The target is alanine–tRNA ligase from Bacillus sp. THAF10.

Target sequence, possibly a single domain of the enzyme: MLLNAPQEKLSEAVASLLEQNKAQVKYLKEAQQKLLLLEASELAGQKEVIQNKVVIRKIFANRTMSELQTVARALVSMDASFNMVLISETDNKLQFVLARGAESPLNMKDIASEILPAINGKGGGNPSFAQGGGEGSANELMEKIVSLL

Starting minibinder sequence: SNSNLSPEELRDFARVVISSAISTIADIFKNSFKGDPSKQIAELELVIRVLERLRERLESSPDADSPEVQQLIKQINQAIEVAKMLIEELKKQQ

Computed backbone of the complex, before any changes:
Amino acid sequence: MLLNAPQEKLSEAVASLLEQNKAQVKYLKEAQQKLLLLEASELAGQKEVIQNKVVIRKIFANRTMSELQTVARALVSMDASFNMVLISETDNKLQFVLARGAESPLNMKDIASEILPAINGKGGGNPSFAQGGGEGSANELMEKIVSLL
Amino acid sequence: SNSNLSPEELRDFARVVISSAISTIADIFKNSFKGDPSKQIAELELVIRVLERLRERLESSPDADSPEVQQLIKQINQAIEVAKMLIEELKKQQ
């Protein structure tokens, strides 16, 4: 609608543009989900065997907890034996997600509880999925978590 | 490795994502004086996060060095820069 319409038709044109923007934002949210799932697939190809367990671990920069959780949930759905250690570092702030598939014997809540004091952090979860945050070195946090697997 | 998208499929996906991102930035710019700055900033932050993930995927693809992929990366970098500048302008309105 060009702007040569009466005021009522101009208001309708503005409403149409706002609705178009909502559709584009929805598409971008869906695109982000797709990109995170593709990333999870790539990480699954980088799996390691540590202490007779299949482990996927990664330190990211500047990721949100929601992004970490999305990657972790995707990985859990791919293989019931997977164990995930995902950490994001933003300056000296840390966020982490620990997750495991149904066939893993690990208790991620217990592991999270064990590491939280080392990063002066807070967190929680359940035996298959735990998360938290704190301060410190992502490499040191990763080493501590891996030692508990 | 990523087996879900061929290089051609990734380039096609990238073009659509970049177009949507640019349209979102343009729409927010046109409505910045009428909108909710906090919501608009959140939408621009989503644009940036999506483009950053897309750029990482393009940079790791088998045809990353091709002129076509390099042009897509240049477009992504420009869009991110504009989105960041608009976020800073919207923060001044709060």

All structures and outcomes described here are computed predictions, not laboratory measurements.

The first round applies Phe13→Lys to the binder, and predicted binding is far weaker. In the starting design, Phe13 projects from helix 1 onto the target's Ala31, Lys34 and Leu35. The variant has no reliable bound position, plausibly because it trades a hydrophobic ring for a positive charge near the target's own lysine. The starting sequence remains the working design.

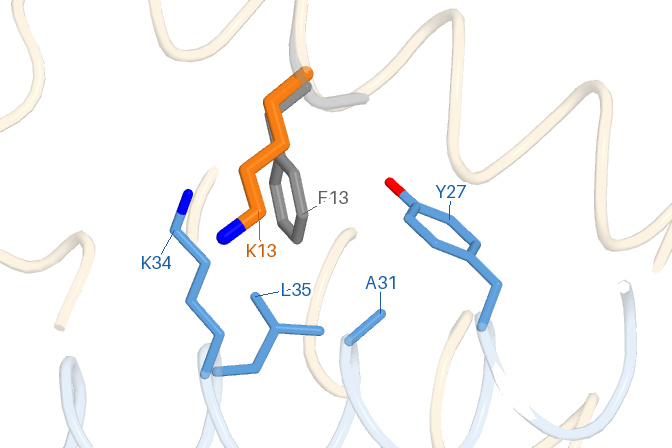
Phe13→Lys beside target Ala31, Lys34 and Leu35, with the old side chain gray, the new one orange and target residues blue. In every panel, a dashed line is a polar contact in that particular model; the description keeps to bonds found in a majority of the models.

With Val50→Asp, the modelled interaction gets much weaker. Val50, on helix 2, rests against target Leu28 and Gln32. Aspartate would have to shed water there with no positive partner, which may explain why the arrangement of the complex becomes uncertain. Valine stays.

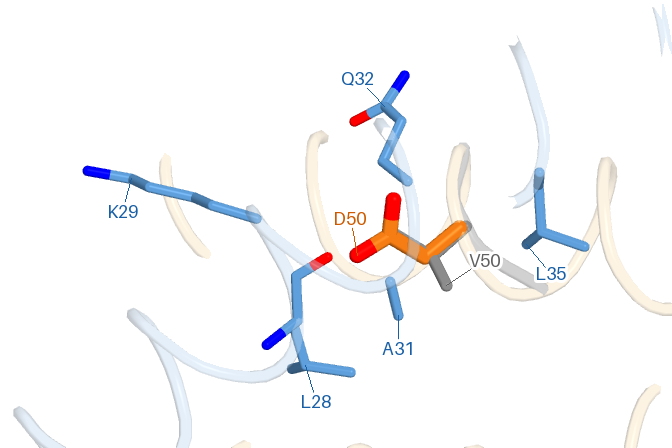
Val50→Asp with target Leu28, Gln32 and Leu35.

Round three combines Ser23→Tyr + Glu43→Arg + Arg57→Glu and is predicted to bind far more weakly. Originally, binder Ser23 grazes target Gln24, Glu43 lies against target Val25, and Arg57 forms a salt bridge with target Glu42 while contacting Leu38 and hydrogen bonding to its backbone. Reversing the charge at 57 could turn attraction into repulsion, but the variant cannot be placed reliably and no edit is isolated. All are dropped.

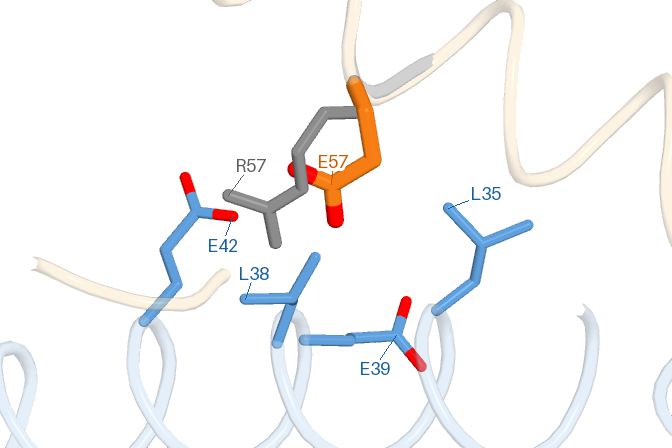
Arg57→Glu with target Leu38, Glu39 and Glu42.

Val17→Ile leaves predicted binding essentially unchanged. On helix 1, isoleucine keeps valine's contact with target Tyr27 and also reaches Ala31. There seems to be room for the extra carbon but little gain from it, and the working design retains valine.

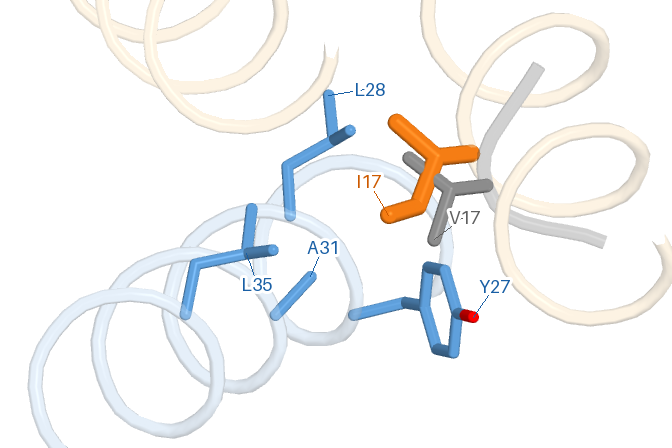
Val17→Ile with target Tyr27 and Ala31.

Next comes Glu43→Lys + Leu46→Phe + Arg49→Leu, for which predicted binding is much weaker. Along helix 2, Glu43 meets target Val25, Leu46 sits against target Leu28 and Lys29, and Arg49 only brushes target Gln32, Thr64 and Glu67. The rigid ring at 46 might crowd its neighbours, though without a dependable complex the other edits are equally suspect. The set is discarded.

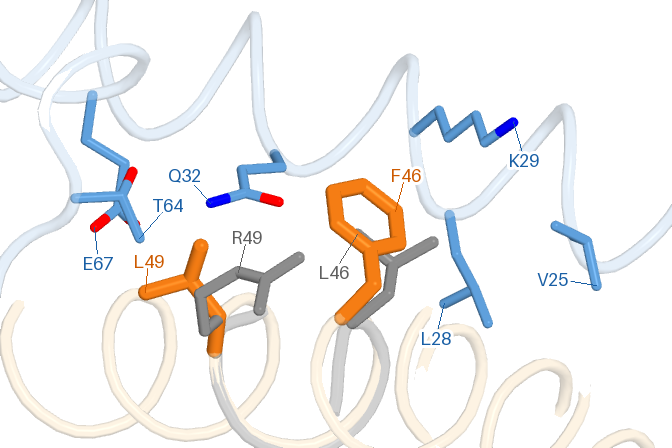
Leu46→Phe + Arg49→Leu with target Leu28, Lys29, Gln32 and Glu67.

In round six, Phe13→Tyr makes the modelled interaction far weaker. Although only a hydroxyl is added, the binder loses its well-defined placement. The patch formed by target Ala31, Lys34 and Leu35 appears to prefer a ring without a polar tip, and phenylalanine is kept.

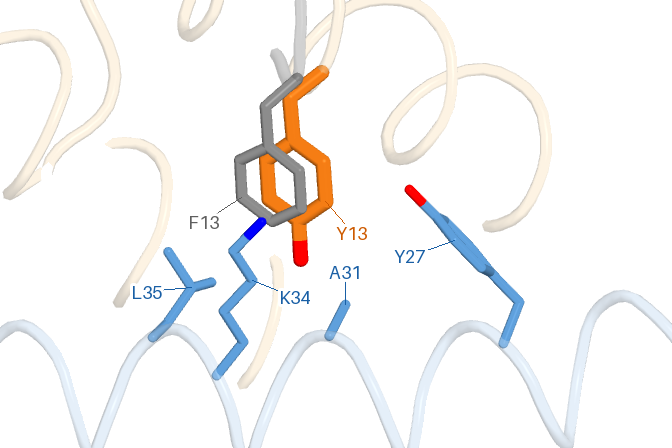
Phe13→Tyr with target Ala31, Lys34 and Leu35.

The variant Asn2→Asp + Val17→His + Glu43→Asp is predicted to bind much more weakly. The binder's loop residue Asn2 has no persistent partner, whereas Val17 and Glu43 lean on target Tyr27 and Val25, respectively. Polar histidine and shorter aspartate may suit those surfaces poorly, but no trustworthy bound structure emerges to show this. None is carried forward.

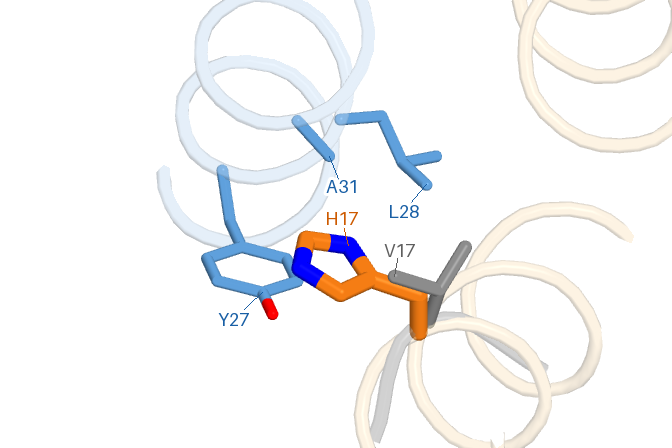
Val17→His with target Tyr27, Leu28 and Ala31.

After Val50→Trp, predicted binding is far weaker. The bulky indole probably cannot fit where valine meets target Leu28 and Gln32, and the binder's position becomes doubtful. Together with the aspartate result, this suggests a site for something both compact and nonpolar, and valine remains.

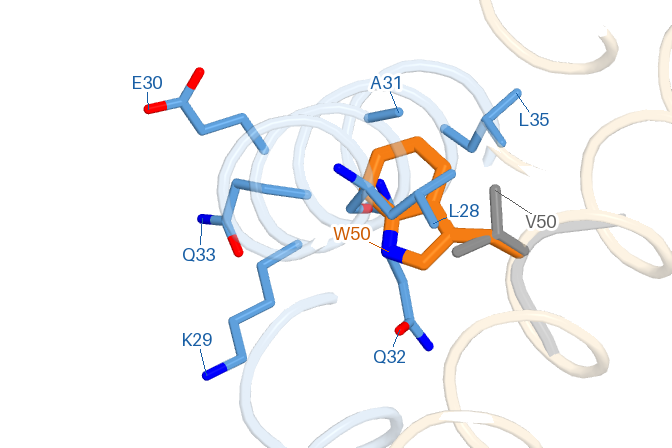
Val50→Trp with target Leu28, Ala31 and Gln32.

Round nine introduces Ser23→Gln + Asp27→Glu + Lys34→Ala, and predicted binding is stronger. On helix 1, Ser23 only skims target Gln24, and Asp27 only skims target Asn21 and Gln24. Now Gln23 hydrogen bonds to Gln24 and Glu27 settles against Asn21, while binder Ser20 also gains a hydrogen bond to Gln24. Binder position 34 has no lasting contact before or after. Longer polar side chains seem to bridge the gap to these target amides, although individual contributions cannot be separated. This becomes the working design.

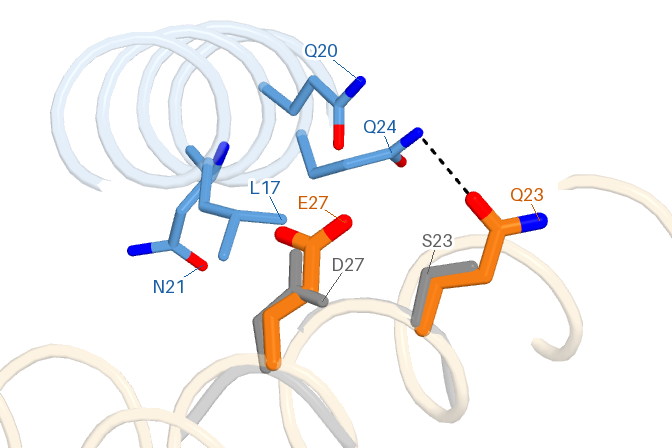
Ser23→Gln + Asp27→Glu with target Gln20, Asn21 and Gln24.

On this background, Leu46→Ala greatly weakens the modelled interaction. Alanine presumably falls short of target Leu28 and Lys29, which leucine covers, and no convincing complex is obtained. Leucine is retained.

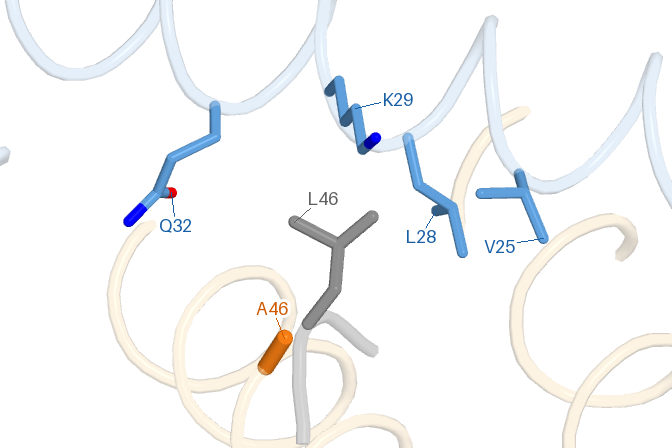
Leu46→Ala with target Leu28 and Lys29.

Round eleven repeats Phe13→Tyr on the updated working design, and predicted binding is again far weaker. The fit against target Ala31, Lys34 and Leu35 gives way to an uncertain placement, so the new polar contacts along helix 1 apparently cannot offset the hydroxyl. The edit is dropped.

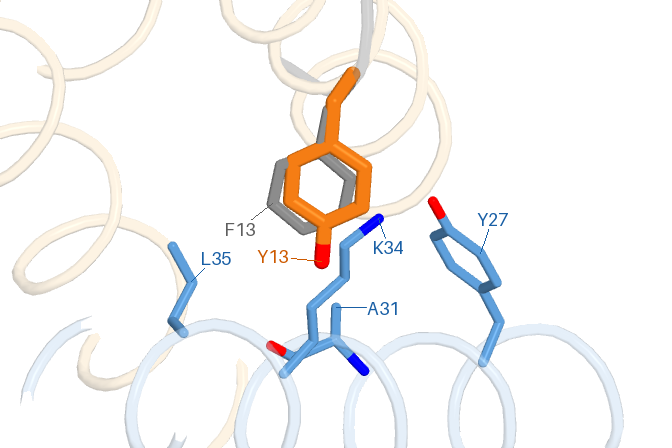
Phe13→Tyr with target Tyr27, Ala31, Lys34 and Leu35.

With Ser20→Val, the binder is predicted to bind more tightly. This helix 1 position gives up its hydrogen bond to target Gln24 and instead nestles against that residue, still touching Tyr27 and Leu28. Meanwhile, binder Glu27 gains hydrogen bonds to target Gln20 and Gln24. Valine likely suits the aromatic and aliphatic neighbours better, and the lost bond may cost little because Gln24 finds another partner. The edit joins the working design.

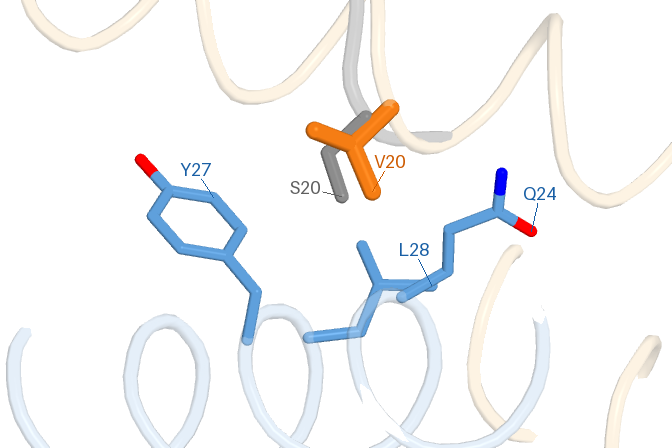
Ser20→Val with target Gln24, Tyr27 and Leu28.

Val16→Gln + Asp65→Asn + Val82→Gln follows, and the modelled interaction gets stronger. On helix 1, Gln16 preserves valine's packing against target Tyr27 and adds a hydrogen bond to it. Binder positions 65, in a loop, and 82, on helix 3, make no sustained target contact in either form. The new bond is a plausible cause, but indirect effects of the other edits cannot be excluded. All three are carried forward.

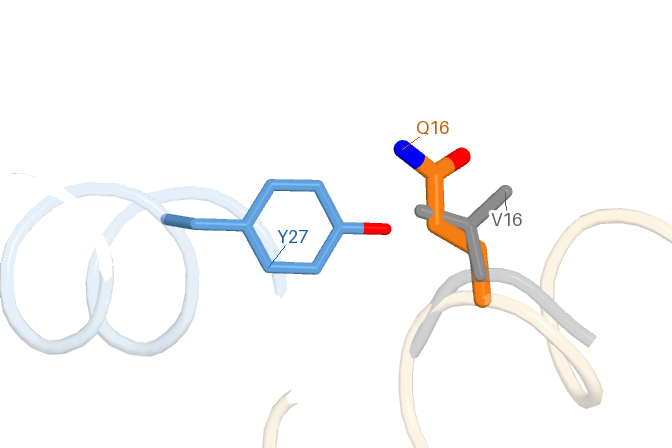
Val16→Gln with target Tyr27.

For Phe13→Tyr + Gln16→Trp + Glu43→Trp, predicted binding is weaker. This time Tyr13 does sit against target Lys34 and Leu35, but it loses Ala31. Trp16 touches target Tyr27 without the hydrogen bond, and Trp43 reaches target Asn21 as well as Val25. Elsewhere, binder Leu5 and Val17 lose their packing against target Lys34 and Tyr27, and binder Gln23 loses its bond to target Gln24. The larger side chains may together unsettle helix 1, and none is kept.

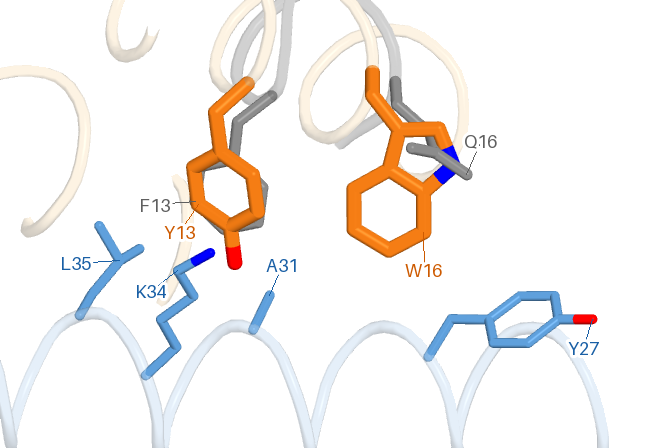
Phe13→Tyr + Gln16→Trp with target Tyr27, Ala31, Lys34 and Leu35.

Under Leu5→Phe + Phe13→Ile + Glu56→Lys, the modelled interaction becomes far weaker. Loop position 5 keeps target Leu38 but loses Lys34, and Ile13 has no stable hold on the target. On helix 2, Lys56 replaces a salt bridge to target Arg63 with a close approach of like charges. Binder Arg53 shifts its packing from Arg63 to target Leu36, and binder Leu54 leaves target Leu35. New salt bridges from Arg49 and Arg53 to target Glu67 and Glu39, respectively, do not appear to compensate. The working design stands.

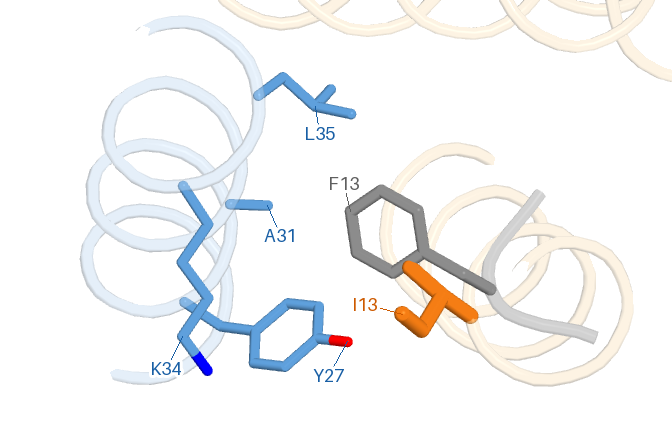
Phe13→Ile with target Ala31, Lys34 and Leu35.

Round sixteen makes Asn4→Phe, and predicted binding is about the same. Either side chain at this loop position only grazes target Leu38, so the ring probably buries little surface. Asparagine stays.

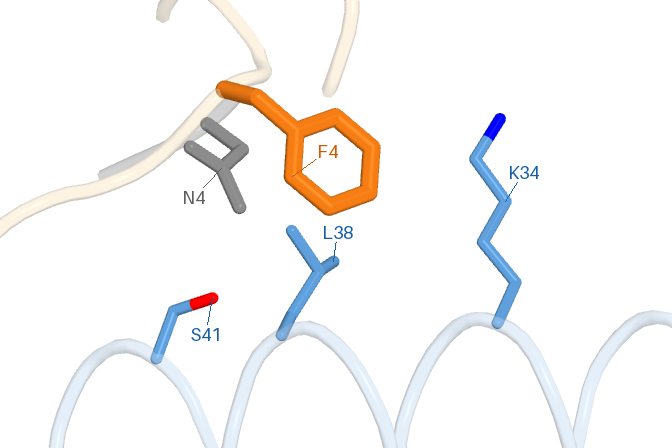
Asn4→Phe with target Lys34, Leu38 and Ser41.

The best design overall comes from round thirteen and carries Val16→Gln + Ser20→Val + Ser23→Gln + Asp27→Glu + Lys34→Ala + Asp65→Asn + Val82→Gln. It is predicted to bind far more tightly than the start, with a confidently modelled interface.

Its sequence is: SNSNLSPEELRDFARQVISVAIQTIAEIFKNSFAGDPSKQIAELELVIRVLERLRERLESSPDANSPEVQQLIKQINQAIEQAKMLIEELKKQQ

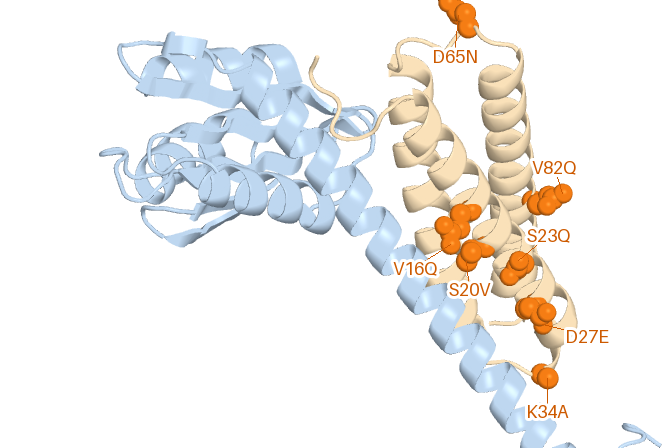
The whole final complex, with the target pale blue, the binder pale orange and side chains that differ from the start as orange spheres.

The predictions favor a nonpolar core laid along the target helix from Tyr27 to Leu38. On the binder, this means phenylalanine at 13, compact valines at 20 and 50, leucine rather than alanine at 46, and valine or isoleucine at 17, with further packing from Leu5, Thr24 and Leu54.

Around that core, they favor polar side chains long enough to reach a partner, notably Gln16 for target Tyr27 and Gln23 for target Gln24. Binder Glu27 may help, although its contacts are not prominent in the final complex. On helix 2, Arg53, Glu56 and Arg57 pair with target Glu67, Arg63 and Glu42, respectively. These polar preferences rest on contacts and combined edits, so they are less certain.

The clearest things to avoid are lysine or tyrosine at 13, negative charge or great bulk at 50, and truncation at 46. Charge reversals at 43, 56 and 57 also warrant caution, since each appears only in combinations predicted to bind far more weakly.